# Side-chain chemistry at a nanobody interface with a DUF4242 protein

A helical surface rich in arginine and lysine poses a double problem for a binder. The charged tips of these side chains are costly to remove from water without polar partners, while their hydrocarbon stems invite nonpolar packing. The site examined here was of this kind, on a DUF4242 domain-containing protein from unclassified Chloroflexota. Every structure and binding outcome described here was predicted by computation, and none was measured.

Target sequence, possibly one domain of the protein: MPSFLAETYLARPGKARLRSAQRARGAAKKLAEHGTRIRFVRSIYVPNDEICFLVFDAISADAVEDACARAGIRFERVVEAVESPLPTSRTVPTFRHNSPVGERRRR

Starting nanobody (VHH) sequence: QVQLVESGGGLVQSGDSLRLSCTASGRDISDWFLGWYRQAPGKRRELVADIFIRGGTIYADSVKGRFTISRDNTKDTVYLQMNSLKPEDTAVYYCNALDVVTGKDYWGKGTQVTVSS

Co-folded model of the target and the binder:
């Protein structure tokens, strides 16, 4: 499923951030029980902007908007997001993708 | 600890109405998600209706326009008004309450609704 961010404004997040995440999780759980392909993943708070991103995996942005509405969460927008994991000790793609044949290292 | 007690089930005829009630005891459930599910013999338990903390509702397609879920937070009670009942609505109806803080579901013991033609 694609990932989405529900962008919400959240001044002084403390317990309010946790409650928003709990409500988002509950709404997604209920929608999933009704057959909507949706799952709450996590929340990410950006303190300087006072923005909380609620991260979902879902079939559509509409499903995420519905989950937020049922959770009583006002959102500014919902956008699709792609996570780019950092390479580790596992097999990873090459850094360069247009590797010309025959390039020589010279100082 | 929460206990959920359903009431209002019974035997009725096709076309009749019933109102189910479910009252919680032990906890204030004002900020909880509430719902009704049903299970007919030999079938899986299925959603009938949910009501969310801000009053948003979801209904199964088979009951849209006939059933209405509502809640009274001063009484810790959720209702299901069932109109235009059909034999296909025959089932045990279960109350559900979801504590959003813990993620735990609570279930009532169920009330039988039987609709004869």
């Amino acid at each position: 499923m694609p990932s989405f961010l529900a962008e919400t404004y959240l001044a002084r997040p403390g317990k309010a951030r946790l409650r928003s995440a709990q409500r988002a999780r509950g709404a997604a759980k209920k929608l999933a029980e009704h057959g909507t392909r949706i799952r709450f993943v996590r929340s990410i708070y950006v303190p300087n902007d006072e923005i909380c991103f609620l991260v979902f995996d879902a079939i559509s942005a509409d499903a995420v908007e519905d989950a937020c509405a049922r959770a009583g969460i006002r959102f500014e927008r919902v956008v699709e997001a792609v996570e780019s994991p950092l390479p580790t000790s596992r097999t990873v793609p090459t850094f360069r993708h247009n590797s010309p044949v025959g390039e020589r290292r010279r100082r | 600890q929460v206990q959920l007690v359903e009431s209002g089930g019974g035997l009725v005829q096709s076309g009749d109405s019933l109102r189910l009630s479910c009252t919680a005891s032990g906890r204030d459930i004002s900020d909880w998600f509430l719902g009704w599910y049903r299970q007919a013999p030999g079938k899986r338990r299925e959603l009938v209706a949910d009501i969310f903390i801000r009053g948003g509702t979801i209904y199964a397609d088979s009951v849209k326009g006939r059933f209405t879920i509502s809640r009274d937070n001063t009484k810790d009670t959720v209702y299901l008004q069932m109109n235009s009942l059909k034999p296909e609505d025959t089932a045990v109806y279960y109350c559900n309450a979801l504590d959003v803080v813990t993620g735990k579901d609570y279930w009532g013991k169920g009330t039988q609704v039987t609709v004869s033609s």

Residues were numbered sequentially along each chain, without an antibody numbering scheme. The nanobody met the target through its three binding loops, CDR1 to CDR3, and part of its framework, covering the helical stretch from target Gln22 to His34 and a patch around target Arg70. Each variant added one nanobody mutation to the incumbent, the best design up to that point.

## The CDR3 edge

The CDR3 mutation p.Gly103Asp raised predicted affinity. Glycine had only grazed target Arg25 and Lys29, whereas aspartate formed salt bridges with both and packed against Arg25. Placing a carboxylate beside these positive charges apparently outweighed the loss of a hydrogen bond from the backbone of binder Val101 to target Arg25. This variant became the incumbent.

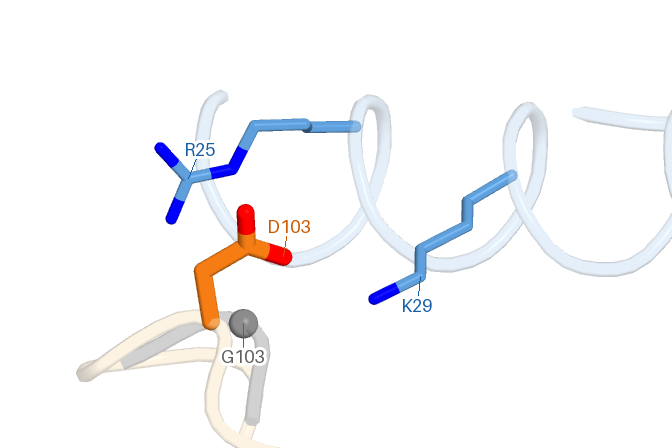
The p.Gly103Asp site, with the old residue in gray, the new side chain in orange, and target Arg25 and Lys29 in blue. Throughout, dashed lines are the polar contacts of just the one model drawn; the discussion ignores those that don't recur across predictions.

## Around target Gly26, Lys30 and His34

With p.Asp50Asn in CDR2, predicted binding was greatly reduced. Aspartate had formed a salt bridge with target Lys30 and had both packed against and hydrogen-bonded to target His34. The variant could not be placed confidently on the target. Because asparagine is similar in size but neutral, the charge probably mattered, despite its proximity to the like charge of target Glu33.

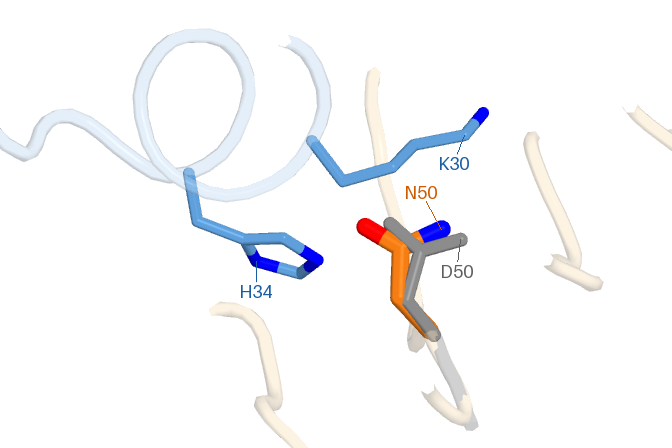
The p.Asp50Asn variant laid onto the incumbent's pose, with target Lys30 and His34.

In CDR1, p.Phe33Asp made the modelled interaction much weaker. The phenyl ring had rested on target Gly26, Ala27 and Lys30, and no reliable binding arrangement emerged without it. Glycine and alanine leave a shallow patch on a helix, which a broad ring presumably covered better than a small, strongly hydrated carboxylate could.

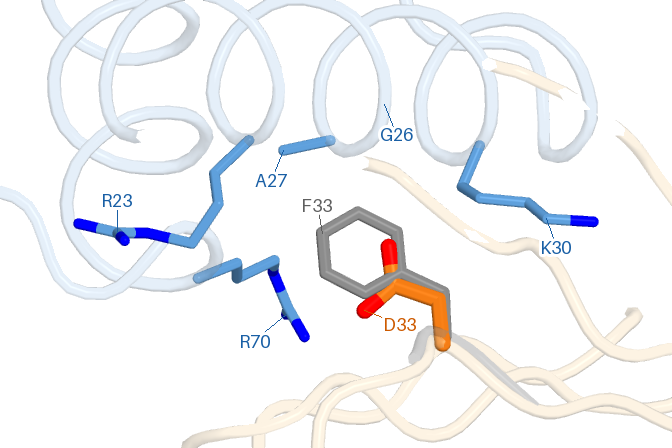
The p.Phe33Asp variant overlaid on the incumbent's pose, with target Arg23, Gly26, Ala27, Lys30 and Arg70.

The CDR3 variant p.Leu98Ile was predicted to bind far worse. Leucine had packed against target Gly26 and Lys30, but its isomer left the geometry of the complex uncertain. Isoleucine branches closer to the backbone, so the result suggested a need for a particular shape as well as hydrophobicity.

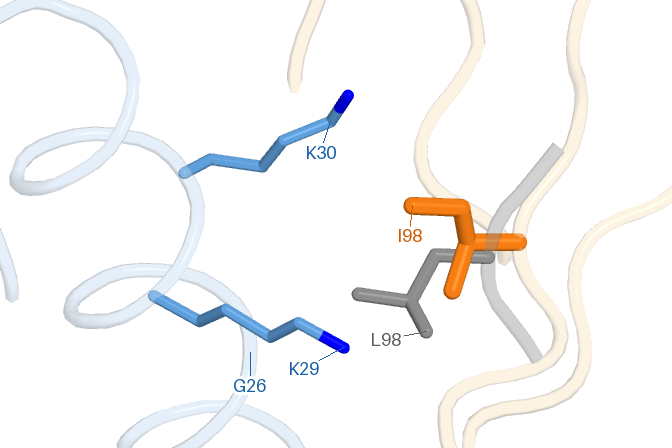
The p.Leu98Ile site with target Gly26, Lys29 and Lys30.

## CDR3 beside target Gln22 and Arg25

Introducing p.Asp103Gln lowered predicted affinity. Glutamine still lay against target Arg25 and added a hydrogen bond to the backbone of target Gln22, but the salt bridges to Arg25 and Lys29 disappeared. The backbone of binder Val100 also lost its hydrogen bond to Arg25. A neutral polar contact seemed an incomplete substitute for charge pairing.

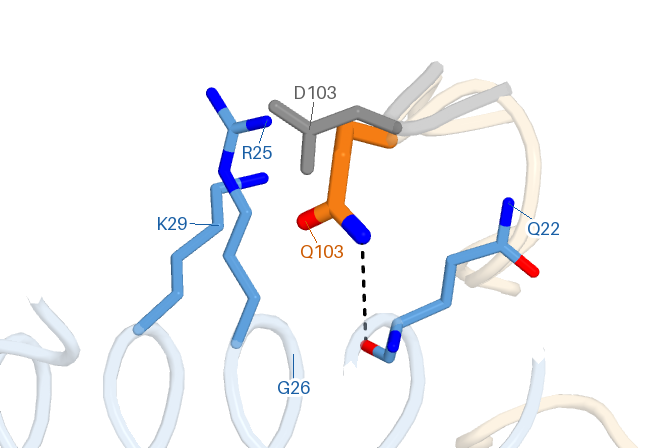
The p.Asp103Gln site with target Gln22, Arg25, Gly26 and Lys29.

Nearby, p.Val101Asn weakened the modelled interaction. Valine's packing against target Gln22 gave way to a hydrogen bond from the binder backbone to the same residue. The new amide side chain had no evident partner, so the lost nonpolar contact may have gone uncompensated.

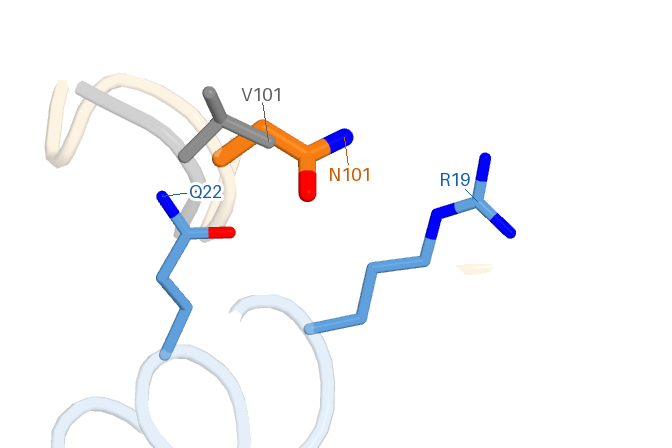
The p.Val101Asn site with target Arg19 and Gln22.

For p.Asp103Trp, predicted affinity was far lower. Tryptophan could not reproduce aspartate's salt bridges to target Arg25 and Lys29, and the variant had no dependable placement. Neutral glycine and glutamine had both allowed a defined complex, which suggested that the bulky indole imposed a penalty beyond the loss of charge.

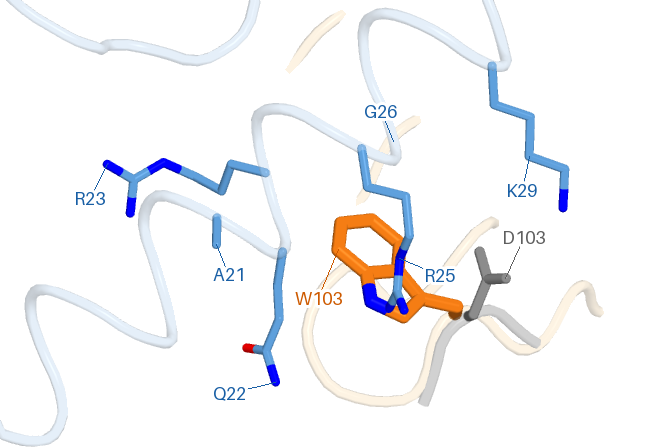
The p.Asp103Trp variant laid onto the incumbent's pose, with target residues including Gln22, Arg25 and Lys29.

## The ring of contacts around target Lys30

The mutation p.Phe33Ala sharply reduced predicted binding. It removed the ring that had covered target Gly26, Ala27 and Lys30, and the resulting complex was too uncertain to interpret. Since alanine and aspartate both fared badly here, loss of the large packing surface was the simplest shared explanation.

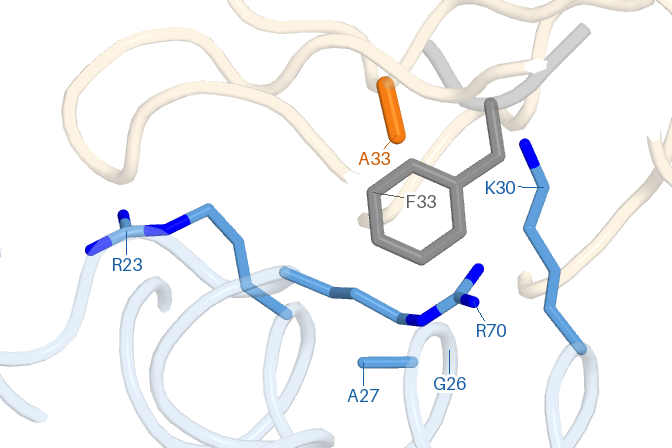
The p.Phe33Ala site with target Arg23, Gly26, Ala27, Lys30 and Arg70.

A nanobody carrying p.Asp105Asn in CDR3 was predicted to bind worse. Aspartate had formed salt bridges with target Lys29 and Lys30, whereas asparagine made only glancing contact with them. Binder Ile53 also ceased to pack against target Arg23. The negative charge probably helped to hold this part of the loop against the lysines.

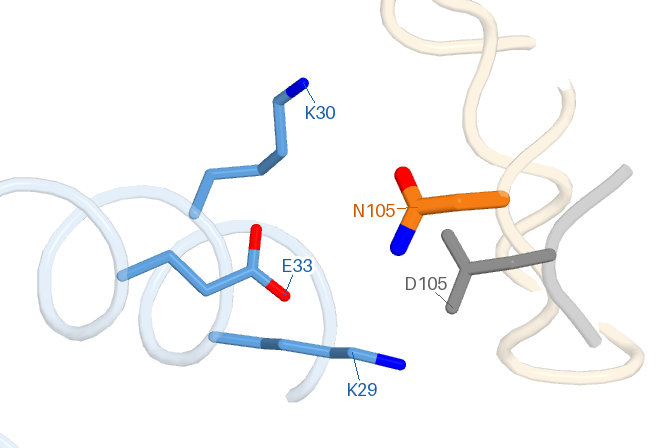
The p.Asp105Asn site with target Lys29, Lys30 and Glu33.

At the same position, p.Asp105Pro left the modelled interaction far weaker. The carboxylate that had paired with target Lys29 and Lys30 was again absent, and this time no credible complex was obtained. Proline restricts the backbone and lacks an amide hydrogen, so it may also have distorted CDR3.

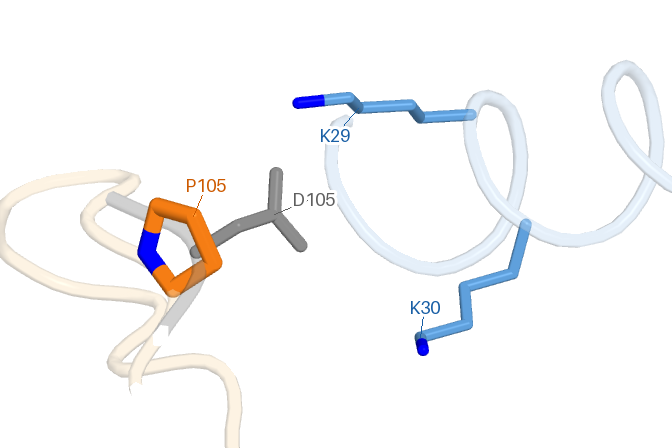
The p.Asp105Pro site with target Lys29 and Lys30.

At the base of CDR3, p.Asn96Ile gave much lower predicted affinity. Asparagine had hydrogen-bonded to target Lys30, while the contacts of isoleucine could not be assigned with confidence. A hydrocarbon side chain cannot accept that bond and plausibly deprived the lysine's charged tip of a needed partner.

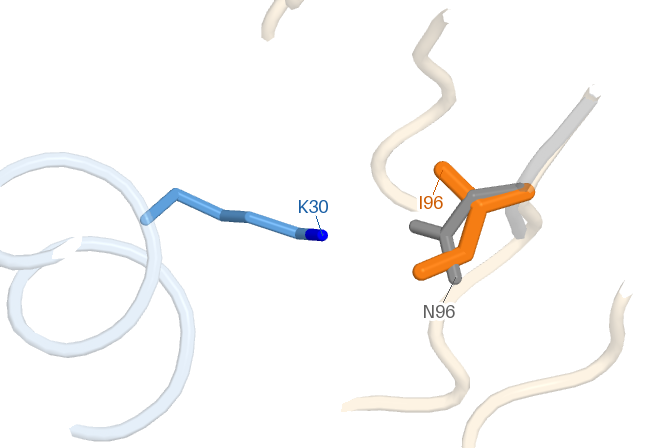
The p.Asn96Ile variant overlaid on the incumbent's pose, with target Lys30.

The CDR2 variant p.Asp50Ala was predicted to bind much worse. Alanine could supply neither the salt bridge to target Lys30 nor the hydrogen bond to target His34, and the binding orientation was unresolved. Together with the asparagine result, this pointed to a need for the carboxylate itself.

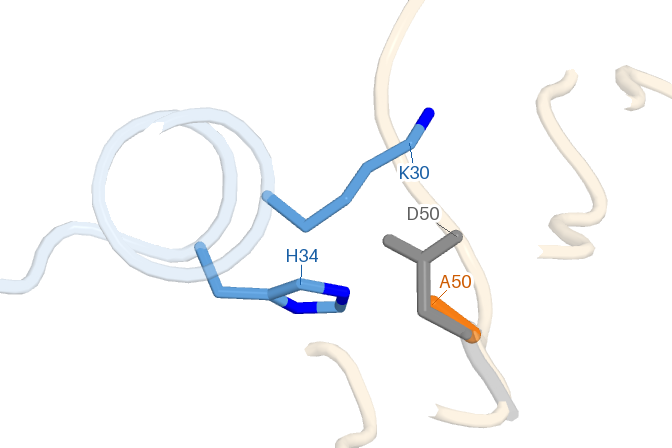
The p.Asp50Ala variant laid onto the incumbent's pose, with target Lys30 and His34.

## CDR2 beside target Arg70

After p.Phe52Leu, predicted binding was greatly reduced. Phenylalanine had spanned target Ala27, Lys30 and Arg70, linking the two parts of the site, whereas the leucine variant yielded no trustworthy arrangement. Although hydrophobic, leucine probably lacked the reach and flat face needed to fill this space.

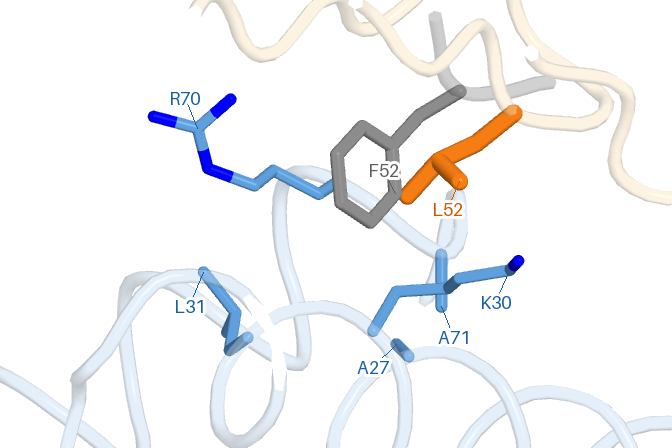
The p.Phe52Leu site with target Ala27, Lys30, Leu31, Arg70 and Ala71.

With p.Gly56Ser, the modelled interaction became stronger. Glycine had scarcely reached target Arg70, but serine formed a hydrogen bond with it. The small hydroxyl group likely offered the arginine an acceptor without crowding its neighbours. This variant, carrying both Ser56 and Asp103, became the incumbent.

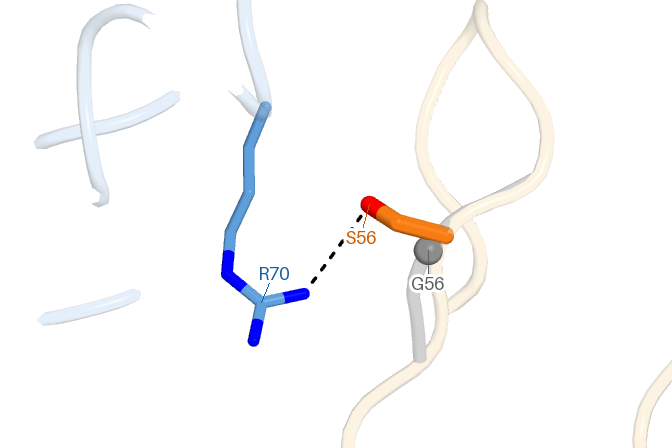
The p.Gly56Ser site with target Arg70.

The mutation p.Phe52Tyr lowered predicted affinity by a wide margin. Tyrosine packed against target Ala27, Lys30 and Arg70 just as phenylalanine had, while elsewhere binder Val101 lost contact with target Arg19. These contacts did not readily explain so large an effect. A poorly accommodated hydroxyl group was one possibility.

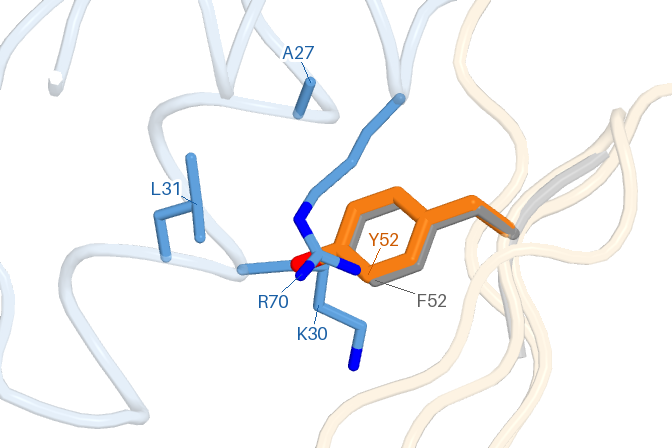
The p.Phe52Tyr site with target Ala27, Lys30, Leu31 and Arg70.

## The CDR3 and CDR2 flanks

In CDR3, p.Val100Pro improved predicted binding. Proline kept valine's packing against target Gln22 and its backbone hydrogen bond to target Arg25, but gave up the contact with Arg23. Binder Phe52 gained packing against target Leu31, while binder Leu98 and Val101 lost theirs against target Gly26 and Arg19, respectively. This mixed exchange offered no clear explanation, although proline may have stiffened the loop in a favourable shape. The mutation was carried forward into the new incumbent.

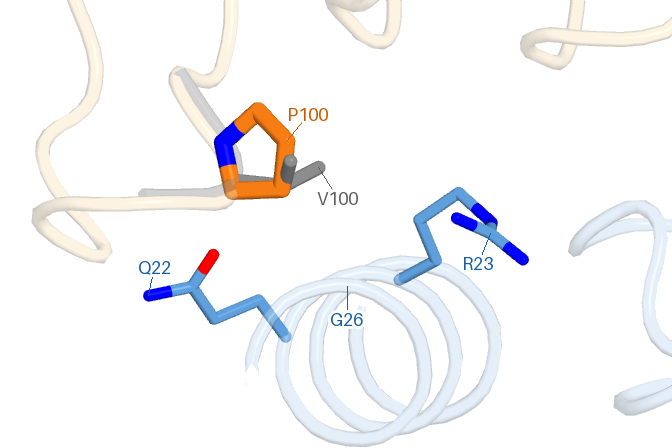
The p.Val100Pro site with target Gln22, Arg23 and Gly26.

The CDR2 mutation p.Arg54Gly left predicted binding essentially unchanged. Arginine had rested against target Gly72, whereas glycine merely brushed target Arg70. The long side chain apparently contributed little on balance, and the incumbent, with Arg54, was retained.

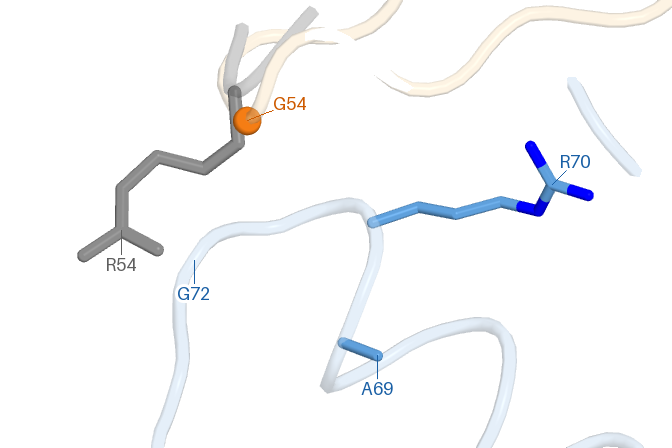
The p.Arg54Gly site with target Ala69, Arg70 and Gly72.

Further along CDR2, p.Ile58Thr gave lower predicted affinity. Isoleucine had packed against target His34 and Arg70. Threonine preserved the His34 contact but replaced the packing on Arg70 with a hydrogen bond. The larger nonpolar surface seemed more valuable at this position than another polar link to the arginine.

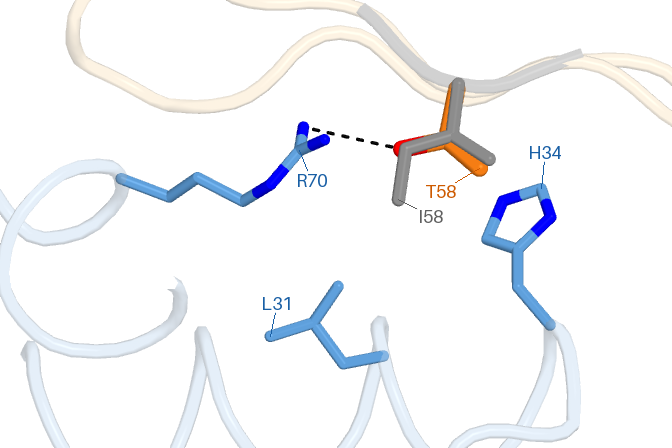
The p.Ile58Thr site with target Leu31, His34 and Arg70.

## The interface as a whole

The best design combined p.Gly56Ser, p.Val100Pro and p.Gly103Asp. It was predicted to bind far better than the starting nanobody, and its interface was modelled with moderate confidence.

Final nanobody sequence: QVQLVESGGGLVQSGDSLRLSCTASGRDISDWFLGWYRQAPGKRRELVADIFIRGSTIYADSVKGRFTISRDNTKDTVYLQMNSLKPEDTAVYYCNALDPVTDKDYWGKGTQVTVSS

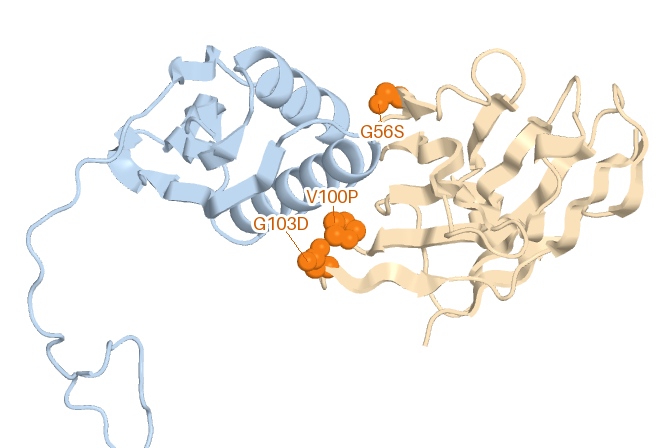
The whole final complex, with the target in pale blue, the nanobody in pale orange, and side chains that differ from the start as orange spheres.

The predictions favoured a binder that met both the stem and the charged tip of target Lys30. Binder Phe33, Phe52 and Leu98 supplied the packing, while Asp50 provided a salt bridge and Asn96 a hydrogen bond. Every replacement tried at these positions greatly reduced predicted binding. Framework Tyr37 of the binder hydrogen-bonded to target Lys30 and Glu33, and framework Leu47 lay against target Glu33 and His34, but neither position was varied.

Around this centre, the models preferred aspartate at binder positions 103 and 105, facing target Arg25 and Lys29. They also favoured a small hydrogen-bonding serine at 56 beside target Arg70, proline at 100, and nonpolar side chains at 58 and 101. The side chain of binder Arg54 appeared dispensable.

The predictions argued against neutralising the paired aspartates, placing a bulky ring at 103 or proline at 105, and trading nonpolar packing for a hydrogen bond. Even conservative changes to the central packing residues, such as leucine to isoleucine or phenylalanine to tyrosine, were strongly disfavoured. On this basic surface, added negative charge was favoured where it reached positive partners without displacing a packing residue.